A minibinder for a fimbrial protein from Enterobacteriaceae

The starting design was a 75-residue minibinder that lay against its target, a fimbrial protein from Enterobacteriaceae, by pairing its strands with the target's. Nothing described here was made or assayed, and all structures and outcomes were computed.

Target sequence: MFRLVAMIILMEITFSQSAMSEILSTNGYVHFYGAVVNGSCSIDTQSLDQSVIMGQVPTSTFSAPGSWAEPIAFWIKLENCDSSVSQAASVAFMSLTDQRDPQVFHAGFGSGSASGVGIGIFDTNGKLVVPNTIPLSKSVIYDGGNTLFFSARYRTVSLPVNAGDASAAVTFSVVYQ

Starting design: ETYTLEMSVEYDEDDPNKVTLTNSIYDSDGELVFQKTETVEYDGNDLEIKDSESVLLEDGTVVSFASLLIKSDDD

Backbone model:
């Protein structure tokens, strides 16, 4: 009796909240759901395993928590697109997030890591791409080649910011619509 | 044919420097046709770099997964 009522409530809550549910959890796992229609593009070979160089950024440039450093542009190039199959695309970026700010990726590998900074990715419209989500913002896809523009920015997540390695490894998937 | 992509992120309860990423592709009948699981670890060992991968599905659809390394410096 109790379990049947709970299942019914959960199903109705799932339907009513499916358009609104974007769940980030600090204590377990997060699931993201989307649809992939017949894909229309391939990712250019140079974009499949890309390095983005942020440069050396002095600790004095970091300010109050939540503030952003200067952007570094990068892009993902798509080839052989067929817009009759898919008219839009977005990119999901996935990795370990910062423990204090789930809107940015963890920065730093091993001993000698920086502290107090994370890395955020912004789309061509200047909107933050939330880690581990399929974003609502989409790019129009044209036949042939398409280039998706992004920028990476350090964010101050806590003070003081200490110098060190602030690199991140991020996987991505192009989601067609 | 329409495929469904399911993406999941599993944070390790005991290791805050570890996350497991799973990408699953289901066909229109709900059958699993591709799955890739990757681990990102920040444990003081060597840098873990993600490999890129493309999968060719039964109807000729190609789905690509790739990686991005954001480096603080080239030195």

The binder's first strand formed backbone hydrogen bonds along the target from Gly28 to Gly34. Its fifth strand ran between two target segments, Leu48 to Met54 and Ala168 to Phe172, bonding to both and setting Ala66, Leu68 and Ile70 against mostly hydrophobic side chains. Each step mutated the template, meaning the best design up to that point, and was compared with it.

Step 1 combined Phe65Ser with Ile70Asp and was computed to be unfavorable. In the binder, Phe65 had rested on the target's Ser173, and Ile70 on its Met54 and Ile119. The variant could not be placed reliably. A carboxylate is costly to bury among nonpolar groups, which made Asp70 a plausible cause, although the loss of the aromatic ring may also have mattered. The starting design remained the template.

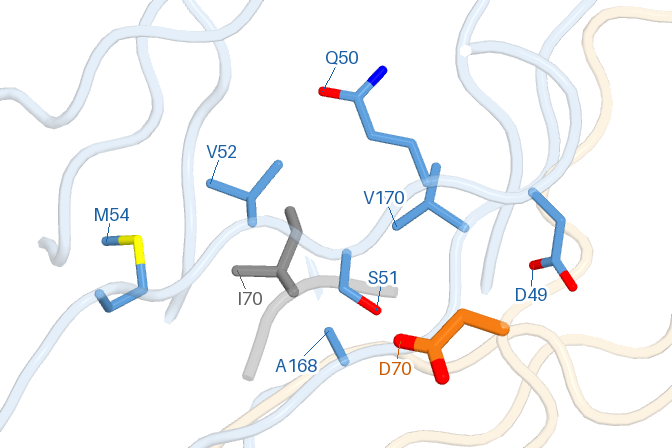
Ile70Asp overlaid on the template's pose near target Val52, Met54, Ala168 and Val170, with the old side chain gray, the new one orange and target residues blue. Only one of the repeated predictions is pictured each time, with dashes for its possible hydrogen bonds; the text counts only contacts that most of the models share.

With Glu38Lys, in step 2, the modelled interface improved. Glu38 had only grazed the target's Thr171, and the lysine found no lasting partner, so direct contacts did not explain the gain. Elsewhere, the binder's Met7 traded target Ala92 and Ile134 for Phe32, Val9 moved from target Asn132 to Met94, and Ser52 gained a hydrogen bond to target Asp49. This variant became the template.

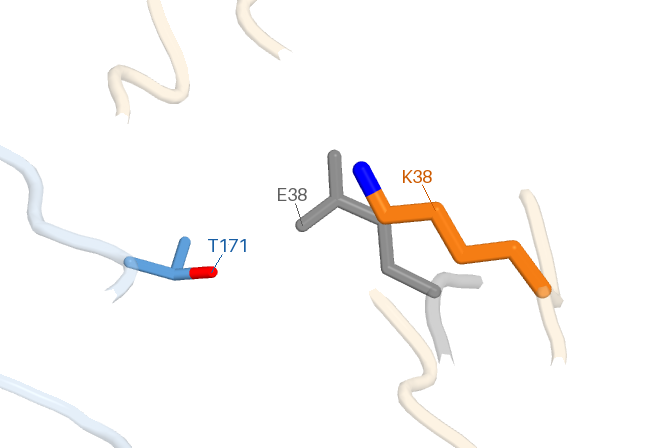
Glu38Lys beside the target's Thr171.

Step 3 introduced Tyr11Gln and Leu69Asn, and the design was far more likely to bind, by the model. Gln11 stayed against the target's Leu96 but gave up the tyrosine's contacts with Gly28. Asn69 kept the backbone bonds to target Gln50 and Val52, and replaced leucine's contact with Ala169 by a hydrogen bond to Asp49. A polar side chain may have suited the neighborhood of that acid better, but the pose also shifted, and neither mutation could be credited alone. Both were carried forward.

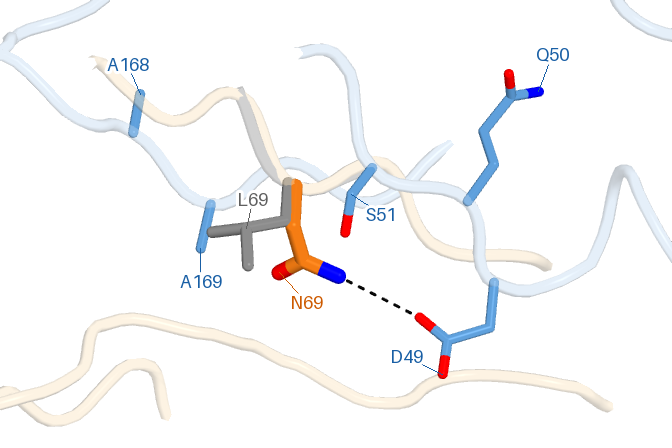
Leu69Asn with target Asp49, Gln50, Ser51 and Ala169.

Tyr3Ala and Leu68Gln, in step 4, were predicted to destabilize the complex severely. Tyr3 had paired through its backbone with the target's Val36, while Leu68 had sat among target Gln50, Phe74, Phe93 and Phe172. No dependable pose emerged. Putting an amide into that aromatic pocket was the likelier problem, though alanine, a weaker strand former than tyrosine, could have contributed. Neither mutation was kept.

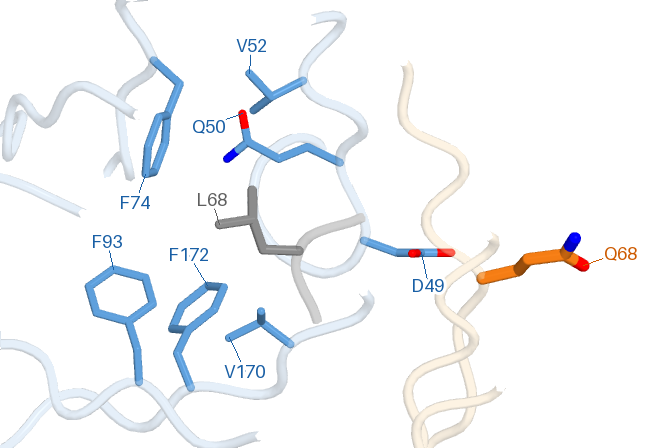
Leu68Gln overlaid on the template's pose among target Gln50, Phe74, Phe93 and Phe172.

In step 5, Lys50Gly underperformed in silico by a wide margin. The binder's Lys50 had formed a salt bridge with the target's Asp49, which glycine scarcely reached. The pose shifted, and the binder's Asn17 came away from target Phe109. Losing the charge pair and making the loop more flexible could both have played a part, and the lysine stayed.

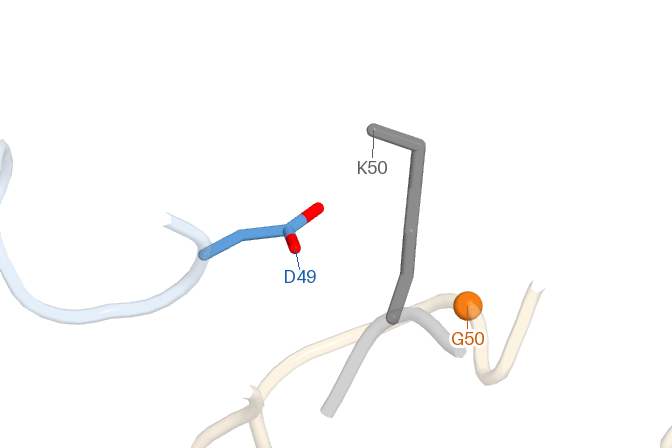
Lys50Gly next to the target's Asp49.

Step 6 paired Leu21Glu with Leu68Lys, and the modelled interface deteriorated sharply. Leu21 had lain against the target's Met94, Ser95 and Thr171, whereas the glutamate held no consistent contact. Lys68 left the phenylalanine pocket and bonded through its backbone to target Gly39, in a different pose altogether. That rearrangement fitted a pocket unable to accommodate a charge, though the share due to Glu21 was unknown. The template was unchanged.

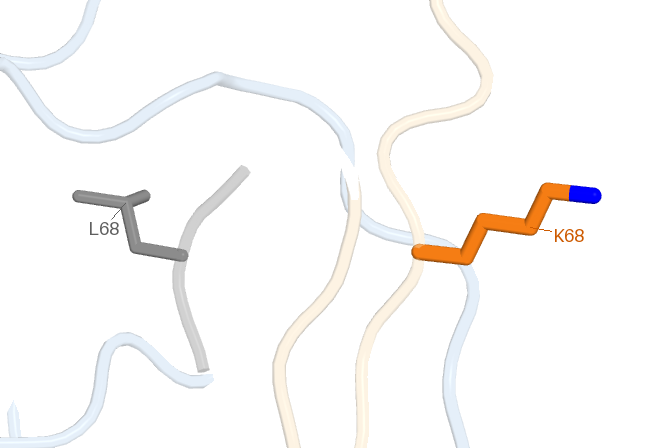
Leu68Lys, with the earlier binder overlaid on the variant's pose.

Ser67Thr, in step 7, was computed to be strongly unfavorable. Threonine preserved the backbone pairing with the target's Leu48 and Gln50, but lost the serine's additional hydrogen bonds to Asp49 and the Leu48 backbone. The binder's Val9 and Leu21 also parted from target Met94. The extra methyl group may have kept the hydroxyl from sitting as it did in serine, and Ser67 was retained.

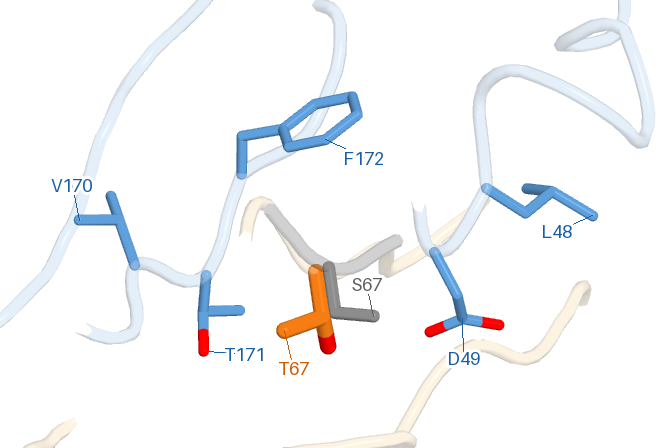
Ser67Thr with target Leu48, Asp49 and Val170 to Phe172.

After Tyr3Val and Ser72Arg in step 8, the design was much less likely to bind, by the model. Ser72 had nestled against the target's Ala166 and hydrogen-bonded to Gly55 and the Asp165 to Ser167 loop, and Tyr3 had paired with target Val36. The variant had no trustworthy pose. Arginine might have been too large for the serine's niche despite the nearby acid, but the effect of Val3 could not be separated out. Both were dropped.

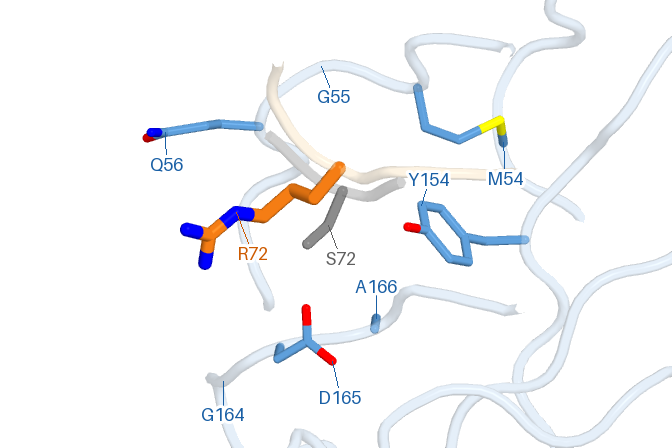
Ser72Arg near target Gly55, Gln56, Asp165 and Ala166.

Step 9 brought Met7Val and Ala66Tyr, which were predicted to destabilize the complex greatly. Val7 still touched the target's Met94 but lost methionine's reach to Ala92, Asn132 and Thr133. Its backbone partner changed from target Phe32 to Gly28, so the first strand had slipped out of register. Tyr66 kept alanine's contacts with target Leu48 and Phe172 and added Ile43. Either the shorter side chain at 7 or the bulk at 66 could have been responsible, and the template stood.

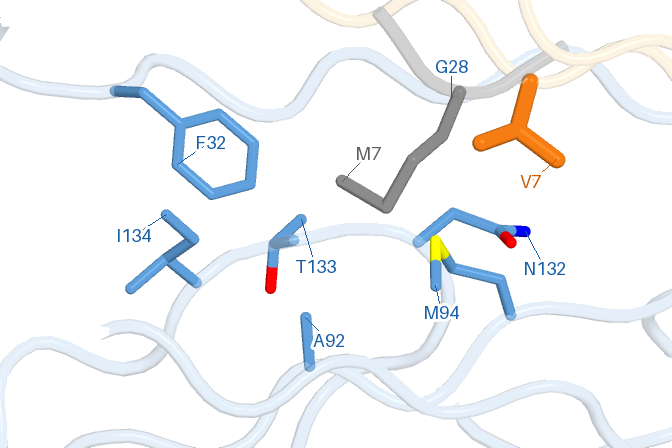
Met7Val with target Gly28, Phe32, Ala92, Met94 and Asn132.

Glu10Met with Ala66Trp, in step 10, fell far short of the template in silico. Glu10 had leaned on the target's Tyr29 and hydrogen-bonded to it, a bond methionine is poorly equipped to make. Tryptophan put a large double ring where a methyl group had met target Leu48 and Phe172. Crowding was a reasonable guess, but the model gave no reliable placement with which to check it. The pair was discarded.

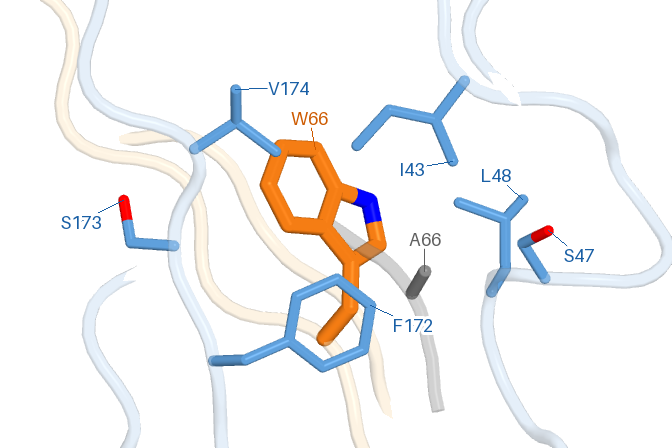
Ala66Trp among target Ile43, Leu48, Phe172 and Ser173.

In step 11, Glu10Gln and Leu68Ile were computed to be unfavorable. Gln10 lost the glutamate's hold on the target's Tyr29. Ile68 remained in the pocket and kept its backbone bond to target Val170, but touched Ile76 in place of Phe93. Staying hydrophobic may explain why this setback was milder than those involving Gln68 or Lys68, although each came with a different second mutation. Glu10 and Leu68 were kept.

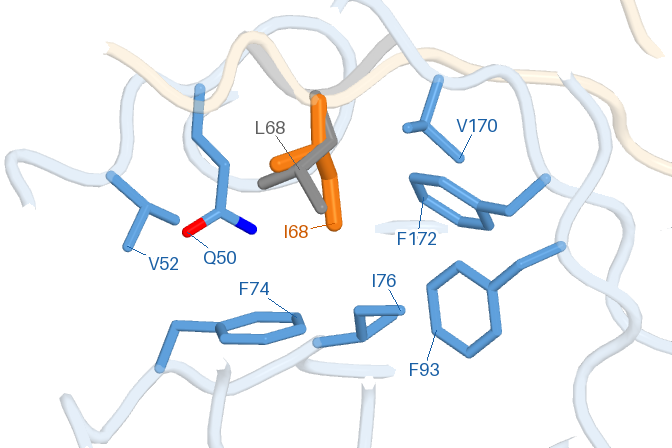
Leu68Ile among target Phe74, Ile76, Phe93 and Phe172.

The modelled interface deteriorated badly in step 12, with Glu6Leu and Asn17Ile. Glu6 had hydrogen-bonded to the target's His31 and Tyr33, whereas leucine only rested on Tyr33. Asn17 had lain against target Phe109 and bonded to the Gly110 backbone, and isoleucine hardly met either. The pose shifted as well. Both mutations removed polar groups that had partners, a possible reason for the decline, and neither was adopted.

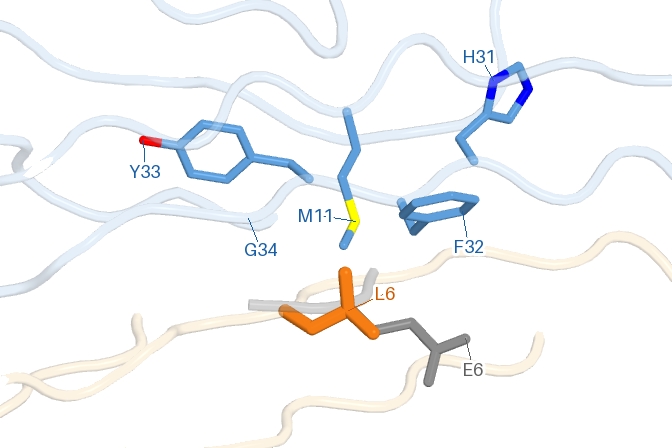
Glu6Leu beside target His31, Phe32 and Tyr33.

Step 13 made Leu21Lys and Asn69Lys, and the variant outperformed the template in silico. Lys21 gave up leucine's contacts with the target's Met94 and Ser95 and just brushed Thr171. Lys69 kept the backbone bonds to target Gln50 and Val52, but lost the hydrogen bond to Asp49 and formed no salt bridge in its place. The pose shifted, bringing the binder's Glu1 into a backbone bond with target Asn38, Met7 onto Thr171 and Ser8 onto Tyr29. Any gain probably came from this reseating, since the lysines' own contacts did not account for it. This design became the template.

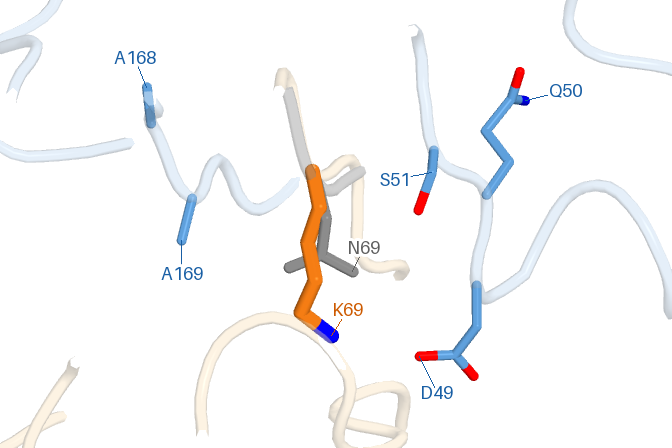
Asn69Lys with target Asp49, Gln50, Ser51 and Ala169.

Lys69Gly, in step 14, left the design far less likely to bind, by the model. The pairing with the target's Gln50 and Val52 disappeared, and the binder took a different pose. Leucine, asparagine and lysine had all supported that pairing, which suggested that the position needed a firm strand backbone more than a particular side chain. Flexible glycine tends to weaken strands. Lys69 stayed.

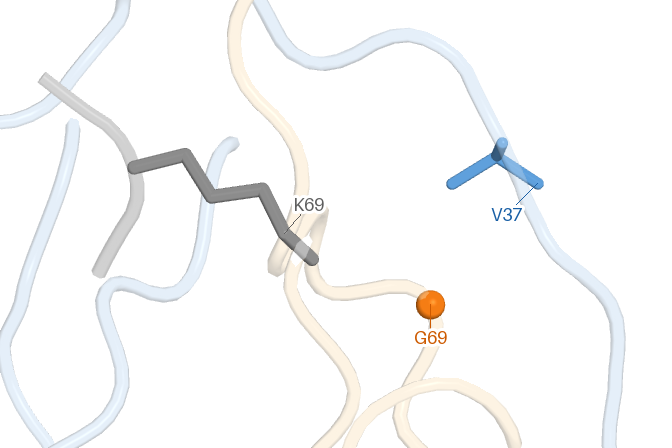
Lys69Gly near target Val37, with the earlier binder overlaid on the variant's pose.

Met7Leu and Asp74Glu, in step 15, were computed to be about neutral. Leu7 reproduced methionine's backbone bond to the target's Phe32 and its contacts with Met94 and Thr171. Glu74 lay against target Ile53 as the aspartate had. Both mutations conserved the chemistry of their positions, and with no clear gain the template was retained.

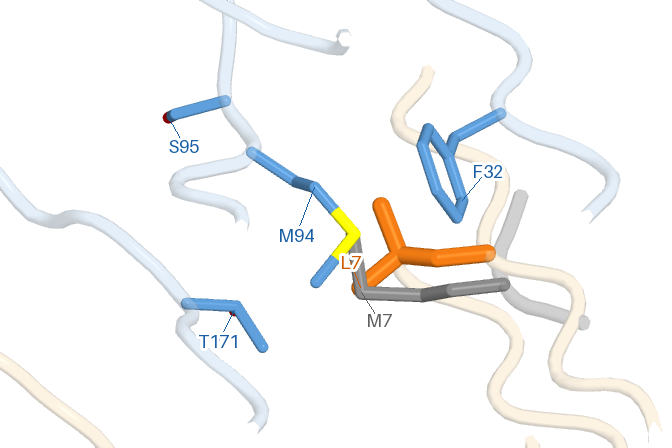
Met7Leu with target Phe32, Met94, Ser95 and Thr171.

In step 16, Ala66Met was predicted to destabilize the complex strongly. Methionine kept alanine's contacts with the target's Leu48 and Phe172 and extended to Ile43 and Ser173, while the binder's Glu1 lost its bond to target Asn38. Touching more of the target brought no benefit. Together with the tyrosine and tryptophan variants, this isolated mutation suggested that the site had room only for a small residue, and Ala66 remained.

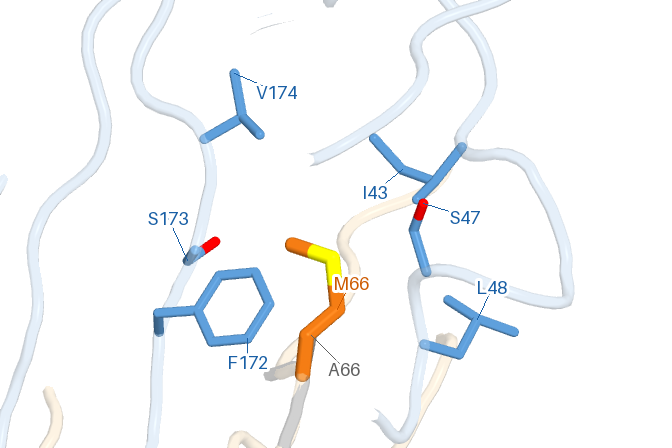
Ala66Met among target Ile43, Leu48, Phe172 and Ser173.

Asn17Arg, in step 17, performed much like the template in silico. Arginine still lay on the target's Phe109 but lost the hydrogen bond to the Gly110 backbone. The binder's Pro16 came to rest on that glycine, perhaps compensating, while its Asp51 drew close to the like-charged target Asp49. The mutation was not carried forward.

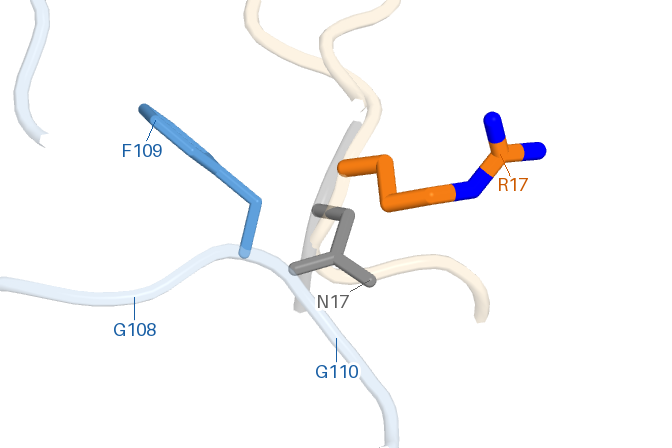
Asn17Arg beside target Gly108, Phe109 and Gly110.

The best design overall came from step 13 and differed from the start by Tyr11Gln, Leu21Lys, Glu38Lys and Leu69Lys. It was far more likely to bind than the starting design, by the model, and its interface was predicted with confidence.

Final design: ETYTLEMSVEQDEDDPNKVTKTNSIYDSDGELVFQKTKTVEYDGNDLEIKDSESVLLEDGTVVSFASLKIKSDDD

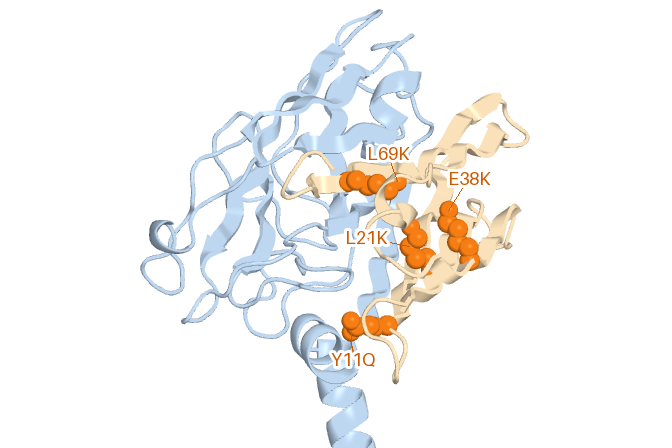
The final complex, with the target pale blue, the binder pale orange and the side chains that differ from the start shown as orange spheres.

For this target, the predictions favored a binder built on strand pairing, with its first strand along target Gly28 to Asn38 and its fifth between target Leu48 to Gly55 and Ala168 to Ser173. On the fifth strand they favored a small alanine at 66 against target Leu48 and Phe172, and serine at 67 beside Asp49. Leucine at 68 suited the pocket of target Phe74, Phe93 and Phe172, and isoleucine at 70 suited Met54 and Ile119, although both were only varied alongside other mutations. Position 69 accepted a polar or charged side chain, provided the backbone pairing held.

Elsewhere on the binder, the predictions favored lysine at 50 near target Asp49 and methionine or leucine at 7 against Met94. Paired mutations gave weaker support for glutamates at 6 and 10 facing target His31, Tyr33 and Tyr29, and for serine at 72. The retained Gln11, Lys21 and Lys38 had no clear explanation in their own contacts. The predictions argued against bulk at 66, threonine at 67, glycine at 50 or 69, and polar or charged side chains at 68 and 70.